# Editing a nanobody against an archaeal nucleotidyltransferase domain

The starting design is a 126-residue nanobody that lays its CDR loops and part of its framework across helices and a strand of its target, a nucleotidyltransferase domain-containing protein from unclassified Candidatus Hadarchaeia. All structures and outcomes here are computed, and none comes from an experiment.

Target sequence: MDGNWGTREMELIYGDKLVKEAVERIRKLDEKGKVQFITLYGSLVKSREGKLSDIDIAIYYDADARERFSFRVRAQGRLGGRFDIQIFQDLPTYVKKEIVSGGKVLFYKDYDFLFNVYLGTLREYSDFEKYLNTYYSYLEGVEIEEAR

Starting binder: QVQLVESGGGLVQAGGSLRLSCAVSGRTSGILLMGWFRQAPGKEREFVATIIWSSGETLYADSVKGRFTISRDTAKNMVFLQMNSLKIEDTALYYCAVLALSSDDDSEYLRLKAYWGQGTQVTVSS

Modelled complex:
Amino acid sequence: MDGNWGTREMELIYGDKLVKEAVERIRKLDEKGKVQFITLYGSLVKSREGKLSDIDIAIYYDADARERFSFRVRAQGRLGGRFDIQIFQDLPTYVKKEIVSGGKVLFYKDYDFLFNVYLGTLREYSDFEKYLNTYYSYLEGVEIEEAR
Amino acid sequence: QVQLVESGGGLVQAGGSLRLSCAVSGRTSGILLMGWFRQAPGKEREFVATIIWSSGETLYADSVKGRFTISRDTAKNMVFLQMNSLKIEDTALYYCAVLALSSDDDSEYLRLKAYWGQGTQVTVSS
């Protein structure tokens, strides 16, 4: 009935508003200023799943394990069931690489801190050489190469 | 964004040396890594060397260790590949590449992006 491009545009605008509101709520919750960065990853970065599935948020909270757990629980409670809130430092290495490689940085407090965590996550990949080959190929070099 | 221009390719005899250069222009503040890749006709592109922009730490493919040296000049925004003891197998189109944290628009959102040069030909003859 209505044009599907109009519906899709409203879904994208709606998703962006939810993400912006989530970031604002997380930052207000961070009274001690220990959030270093907030990333969006997973299903919302993929086209279809962003409509119905959890919005995956990873927070780097610069504190010990007890405080990280407490903050995760508080953030999850404040944002509710549409969001899946995780602490970046506590994630398995393969999830950290997913976040770094394909996610979006929604907020950062200190660019150099963010930069160093991203660089460190890339270096945690076993076989640094293999990671660099894979990563460069995934991003853009394959398309240039195949353009003949 | 980031733009890359390679130079220094050419024809060289086996056992000879060649120095590749890559000039980086545009938005250079988010560069994490720079590197060199190469592609011979009919083969997949392969990693050659990388340098971490902030620290200068380097990594090399096994096939070039001891023969090639990657370096940078941060004042000139340049990366270099010194290639010594060249072999016929080193014949390839050599690409400069950058991995950077970059944004797509006036959005505050960042992500990793790769940028590639157009390549410079290295041909090693017997």
């Amino acid at each position: 009935m209505d044009g599907n491009w109009g519906t899709r545009e409203m879904e994208l605008i709606y998703g962006d508003k939810l993400v912006k509101e989530a970031v604002e709520r997380i930052r207000k919750l961070d009274e001690k200023g220990k959030v270093q960065f907030i990333t969006l990853y997973g299903s919302l970065v993929k086209s279809r799943e962003g409509k119905l599935s959890d919005i995956d948020i990873a927070i780097y909270y610069d504190a010990d394990a007890r405080e990280r757990f407490s903050f995760r629980v508080r953030a999850q409670g404040r944002l509710g069931g549409r969001f899946d809130i995780q602490i970046f430092q506590d994630l398995p290495t393969y999830v950290k690489k997913e976040i770094v490689s394909g996610g979006k940085v929604l907020f950062y407090k200190d660019y150099d801190f963010l930069f160093n965590v991203y660089l460190g996550t890339l270096r945690e990949y076993s076989d640094f050489e293999k990671y660099l080959n894979t990563y460069y190929s995934y991003l853009e070099g394959v398309e240039i190469e195949e353009a003949r | 964004q980031v733009q890359l221009v390679e130079s220094g390719g050419g024809l060289v005899q086996a056992g000879g040396s060649l120095r590749l250069s890559c000039a980086v222009s545009g938005r250079t503040s988010g560069i994490l890594l720079m590197g060199w890749f190469r592609q011979a006709p009919g083969k997949e592109r392969e990693f050659v060397a990388t340098i971490i922009w902030s620290s200068g730490e380097t990594l090399y493919a096994d096939s070039v260790k001891g023969r090639f040296t990657i370096s940078r000049d941060t004042a000139k925004n340049m990366v270099f590949l010194q290639m010594n003891s060249l072999k016929i197998e080193d014949t390839a189109l050599y690409y400069c590449a950058v991995l950077a944290l970059s944004s797509d628009d006036d959005s505050e959102y960042l992500r990793l992006k790769a940028y590639w040069g157009q390549g410079t030909q290295v041909t090693v003859s017997s």

Residues are numbered sequentially along each chain, with no antibody scheme. In the binder's CDR3, L101 nestles among target Y111, L114, F115 and Y118, while L110 forms a backbone hydrogen bond with target V105. Binder L112 rests on target V100, Y118 and L122. CDR1, CDR2 and framework aromatics extend the contact along the helices.

## Step 1: positions 57 and 110

What follows from changing E to S at position 57 in CDR2 and L to I at position 110 in CDR3?

Result: The variant scores below the starting design, which remains the running best. Binder E57 forms a salt bridge with target R123, and binder L110 lies against target V105, Y108 and Y111. Serine removes the charge and isoleucine branches closer to the backbone. Either could matter, but the variant cannot be placed reliably.

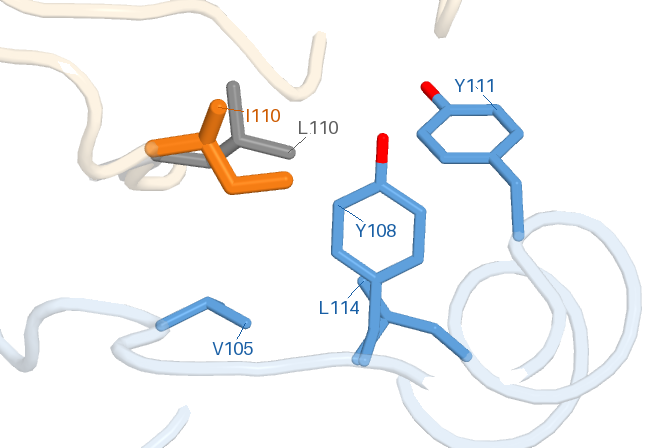
L to I at position 110, with the old side chain gray, the new one orange, and target V105, Y108, Y111 and L114 blue. Only one of the repeated predictions is pictured each time, with dashes for its possible hydrogen bonds; the discussion ignores those that don't recur across predictions.

## Step 2: positions 31 and 99

How does the binder fare with I to Y at position 31 in CDR1 and L to I at position 99 in CDR3?

Result: It is expected to be a much weaker binder, and both edits are dropped. Binder I31 only grazes target F115, while binder L99 leans on target Y135. With no dependable pose, the added ring and the shifted branch remain equally plausible causes.

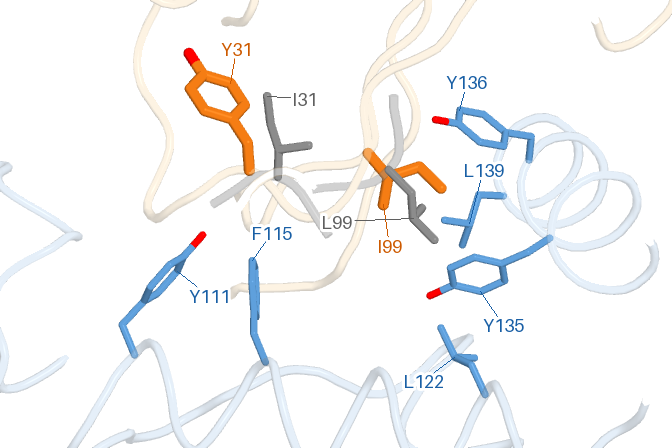
I to Y at position 31 and L to I at position 99, with target F115, Y135, Y136 and L139.

## Step 3: positions 97 and 112

What happens in CDR3 with A to S at position 97 and L to S at position 112?

Result: The pair is predicted to diminish binding sharply and is discarded. Binder A97 has no lasting contact, whereas binder L112 covers target V100, Y118 and L122. A small, polar serine probably leaves that nonpolar patch unfilled, though the new pose is uncertain.

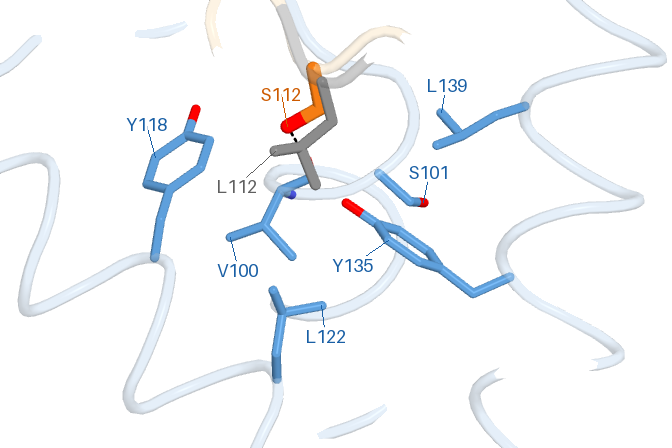
L to S at position 112, with target V100, S101, Y118 and L122.

## Step 4: positions 109 and 112

How do Y to F at position 109 and L to Y at position 112, both in CDR3, compare with the running best?

Result: They score far below it and are set aside. Binder Y109 lies along target V105 and L106, and phenylalanine keeps its ring. Tyrosine at 112 may be too bulky for the space beside target V100 and Y118, but no trustworthy pose confirms this.

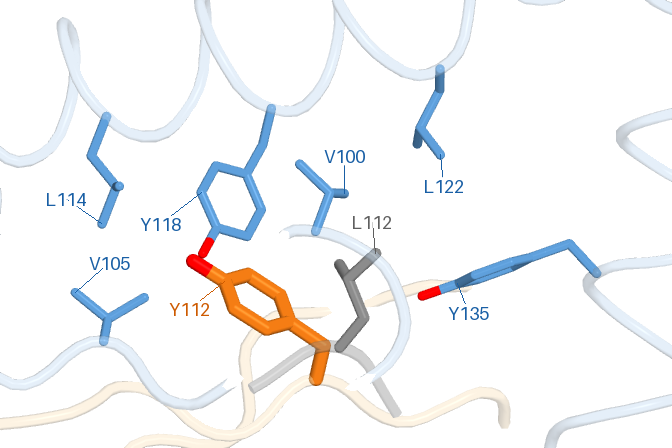
L to Y at position 112, laid onto the earlier design's pose, with target V100, Y118 and L122.

## Step 5: positions 99 and 109

What is the effect of L to G at position 99 and Y to N at position 109?

Result: A much weaker binder is expected, so neither edit stays. Glycine removes the side chain that meets target Y135 and may loosen the loop. Asparagine offers less nonpolar surface to target V105 and L106. The variant's own contacts are unresolved.

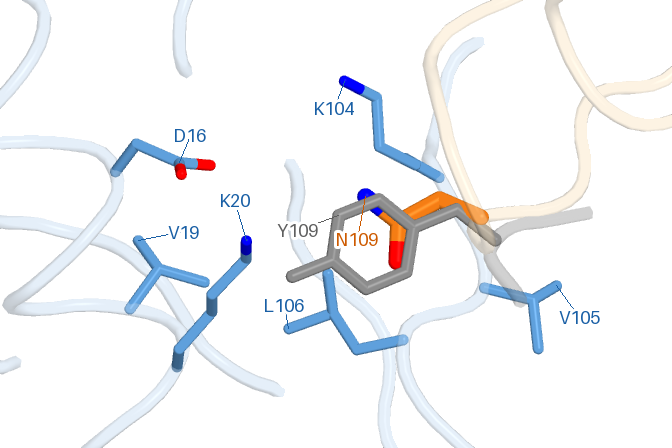
Y to N at position 109, with target D16, K104, V105 and L106.

## Step 6: positions 33 and 101

What comes of two shorter side chains, L to V at position 33 in CDR1 and L to V at position 101 in CDR3?

Result: This design scores far below the running best and is dropped. Binder L33 merely brushes target L119, but binder L101 sits among target Y111, L114, F115 and Y118. Valine may fall short of filling that pocket, although no clear pose emerges.

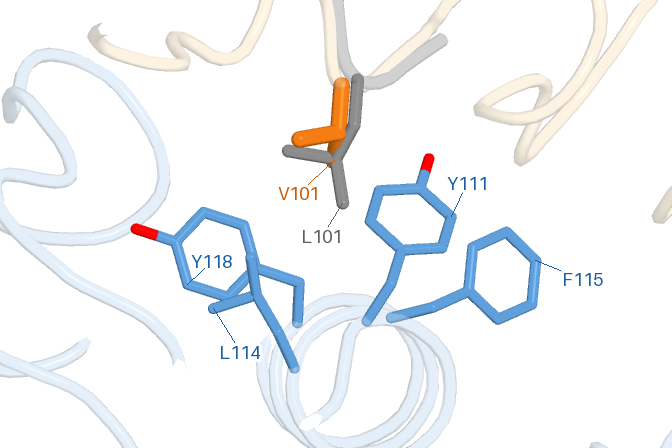
L to V at position 101, with target Y111, L114, F115 and Y118.

## Step 7: positions 29 and 54

What about two larger side chains, S to W at position 29 in CDR1 and S to R at position 54 in CDR2?

Result: The edits are predicted to boost binding, and this becomes the running best. Both serines hardly reach the target. Now binder W29 rests on target Y111, and binder R54 lies against target F115 while forming a salt bridge with D112. A broad ring and a long, positive side chain plausibly suit this aromatic and acidic rim, though their contributions cannot be separated.

Elsewhere, binder R45 gains a salt bridge to target E140, binder L99 reaches target L139, and the backbone of binder L101 hydrogen-bonds to target Y111. Binder L32 loses touch with target Y118.

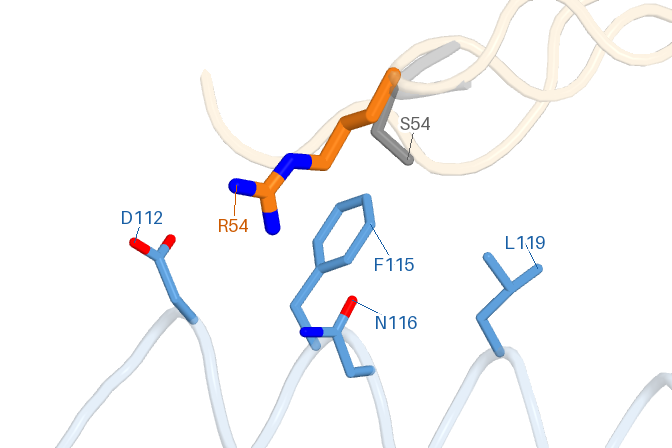
S to R at position 54, with target D112, F115, N116 and L119.

## Step 8: positions 101 and 112

With W29 and R54 in place, what do L to F at position 101 and L to H at position 112 do?

Result: They are predicted to diminish binding greatly and are not kept. In the running best, binder L101 meets target Y111, L114 and Y118, and binder L112 meets target V100, Y118 and L139. Flat rings may fit these spaces poorly, and histidine adds polarity, but the variant has no reliable placement.

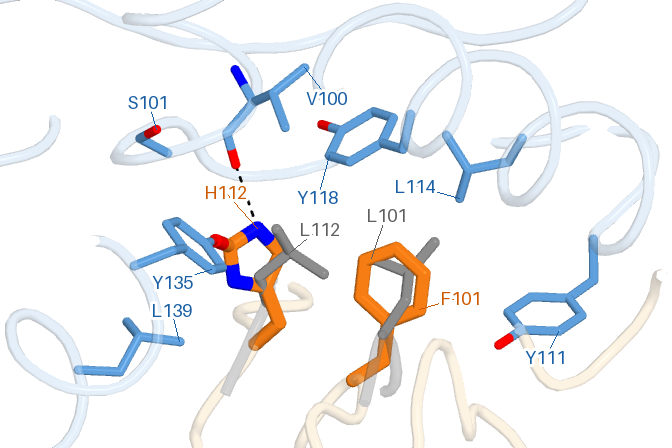
L to F at position 101 and L to H at position 112, with target V100, Y111, L114, Y118 and L139.

## Step 9: positions 31 and 101

How does the design respond to I to Q at position 31 and L to W at position 101?

Result: It scores far below the running best, which stands. Binder I31 has only a glancing contact with target F115, so crowding by tryptophan beside target Y111, L114 and Y118 seems the likelier cause. The pose is too uncertain to check.

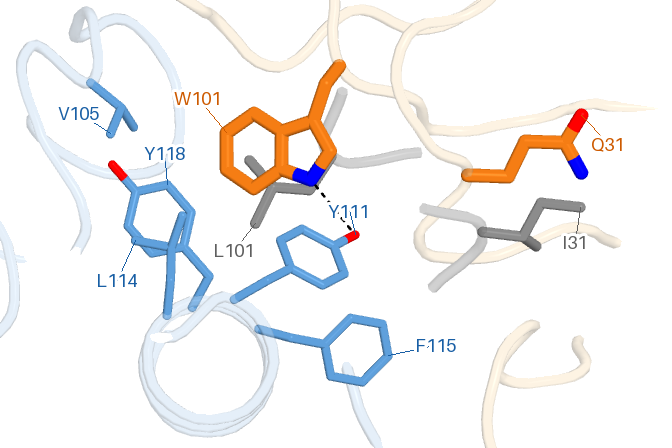
L to W at position 101 and I to Q at position 31, with target Y111, L114, F115 and Y118.

## Step 10: positions 34 and 109

Where do M to L at position 34 in CDR1 and Y to L at position 109 leave the design?

Result: It scores about level with the running best and does not replace it. Neither residue at 34 steadily touches the target. Binder L109 keeps tyrosine's contact with target K104 but gives up V105 and L106, and binder W116 loses a hydrogen bond to target E140. The ring at 109 appears dispensable.

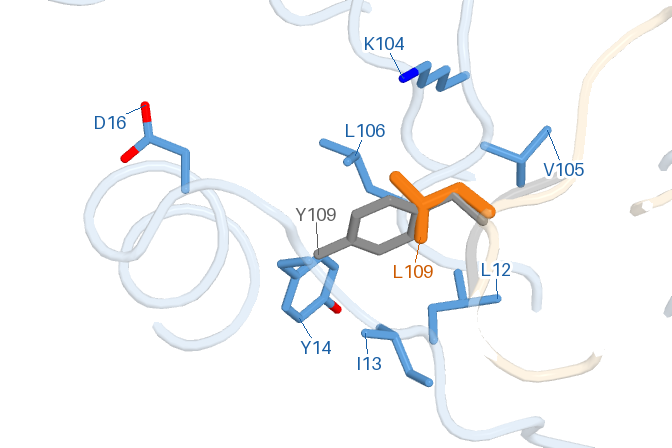
Y to L at position 109, with target D16, K104, V105 and L106.

## Step 11: positions 109 and 111

What if Y to L at position 109 comes with R to N at position 111, also in CDR3?

Result: This is expected to be a weaker binder and is set aside. Binder L109 retains only target L106. Binder R111 lies along target K104 and forms a salt bridge with E146, whereas asparagine scarcely reaches target G103 and K104. Comparison with step 10 suggests, without proving, that the short side chain at 111 is the liability.

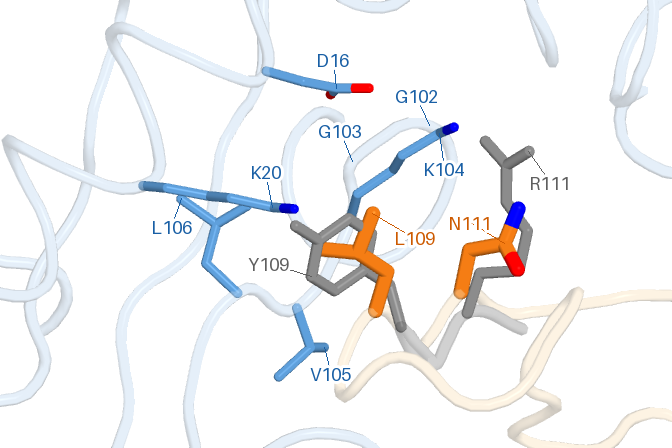
Y to L at position 109 and R to N at position 111, with target G103, K104, V105 and L106.

## Step 12: positions 110 and 111

And if R to N at position 111 is paired with L to A at position 110?

Result: The variant scores far below the running best and is discarded. Binder A110 keeps the backbone hydrogen bond to target V105 but loses leucine's packing against target V105, Y108 and Y111. Asparagine again gives up arginine's contacts, and binder L101 loses its hydrogen bond to target Y111. Backbone pairing seems to need side-chain support here.

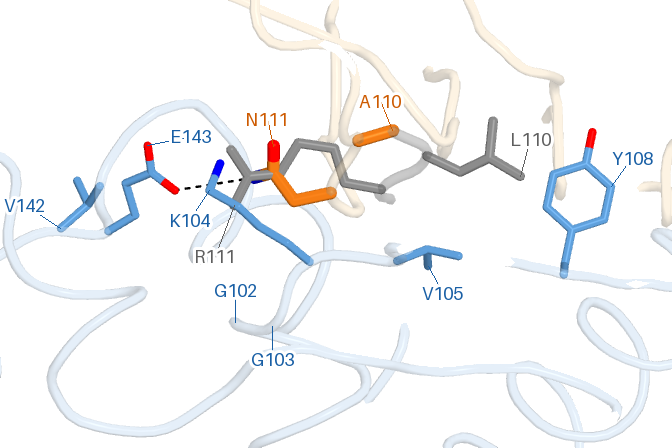
L to A at position 110 and R to N at position 111, with target G103, K104, V105 and Y108.

## Step 13: positions 99 and 110

What results from L to V at position 99 and L to I at position 110?

Result: Binding is predicted to diminish steeply, so both leucines stay. Binder L99 rests on target Y136 and L139, and binder L110 on target V105, Y108 and Y111. The replacements are still hydrophobic but branch next to the backbone, which suggests that shape matters. Their contacts cannot be assigned with confidence.

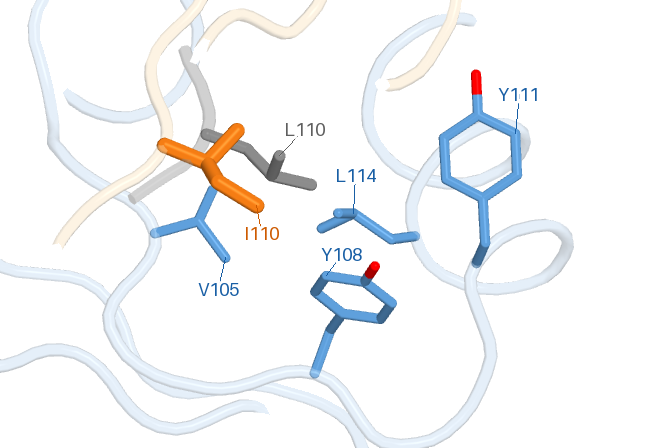
L to I at position 110, with target V105, Y108, Y111 and L114.

## Step 14: positions 33 and 111

How do L to F at position 33 and R to Q at position 111 affect the design?

Result: It is expected to be a stronger binder and becomes the running best. Where binder L33 only skims the surface, F33 settles against target L119, L122 and F128. Binder Q111 keeps contact with target K104 but loses the E146 salt bridge, and binder W116 loses its hydrogen bond to target E140. The added nonpolar packing plausibly outweighs these losses, though neither edit is tested alone.

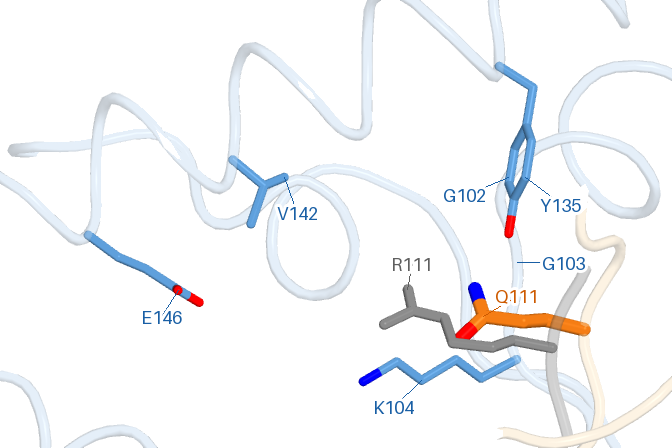
R to Q at position 111, with target G103, K104, V142 and E146.

## Step 15: positions 109 and 111

With F33 carried forward, what follows from Y to L at position 109 and Q to R at position 111?

Result: The pair scores above the running best and is kept. Binder Y109 hydrogen-bonds to target D16 and touches K104, V105 and L106, while its leucine replacement meets target M10 and K104. Binder R111 rests on target K104 as glutamine does, without regaining the salt bridge. These contacts do not clearly explain the gain.

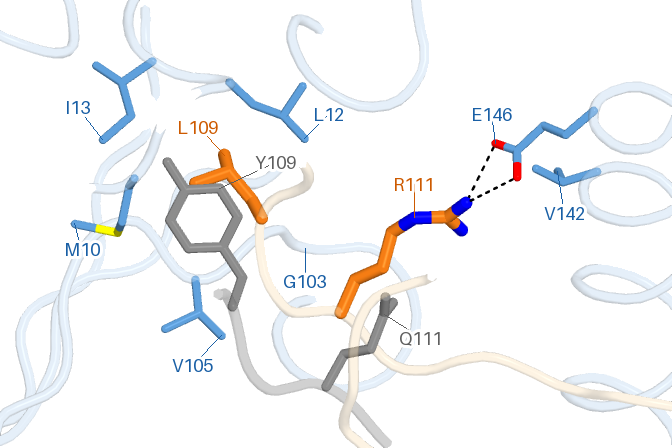
Y to L at position 109 and Q to R at position 111, with target M10, V105 and E146.

## The overall best design

The design from step 15 scores far above the start, with a moderately confident predicted interface. It carries S to W at position 29, L to F at position 33, S to R at position 54 and Y to L at position 109.

Final binder: QVQLVESGGGLVQAGGSLRLSCAVSGRTWGILFMGWFRQAPGKEREFVATIIWRSGETLYADSVKGRFTISRDTAKNMVFLQMNSLKIEDTALYYCAVLALSSDDDSELLRLKAYWGQGTQVTVSS

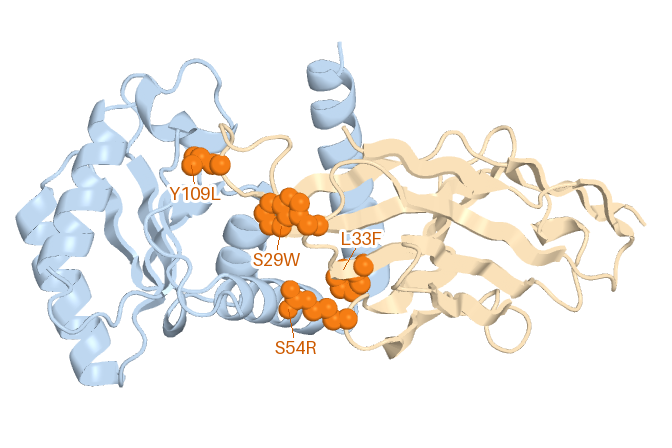
The whole final complex, with the target pale blue, the binder pale orange, and side chains that differ from the start as orange spheres.

## What this target wants from a binder

The predictions favor leucines at binder positions 99, 101, 110 and 112, fitted against the target's aromatic and aliphatic surface, with the backbone of 110 paired to target V105. Around this core, they favor aromatics at 29 and 33, reaching target Y111 and the L119, L122 and F128 patch. The best model also pairs binder R54, R45, E57 and D106 with target D112, E140, R123 and R8, respectively.

Binder position 109 accepts tyrosine or leucine, and 111 appears to need enough length to lie along target K104, as arginine and glutamine do. The predictions argue against making the core leucines smaller, polar, aromatic or differently branched: every such variant scores lower, although each carries a second edit.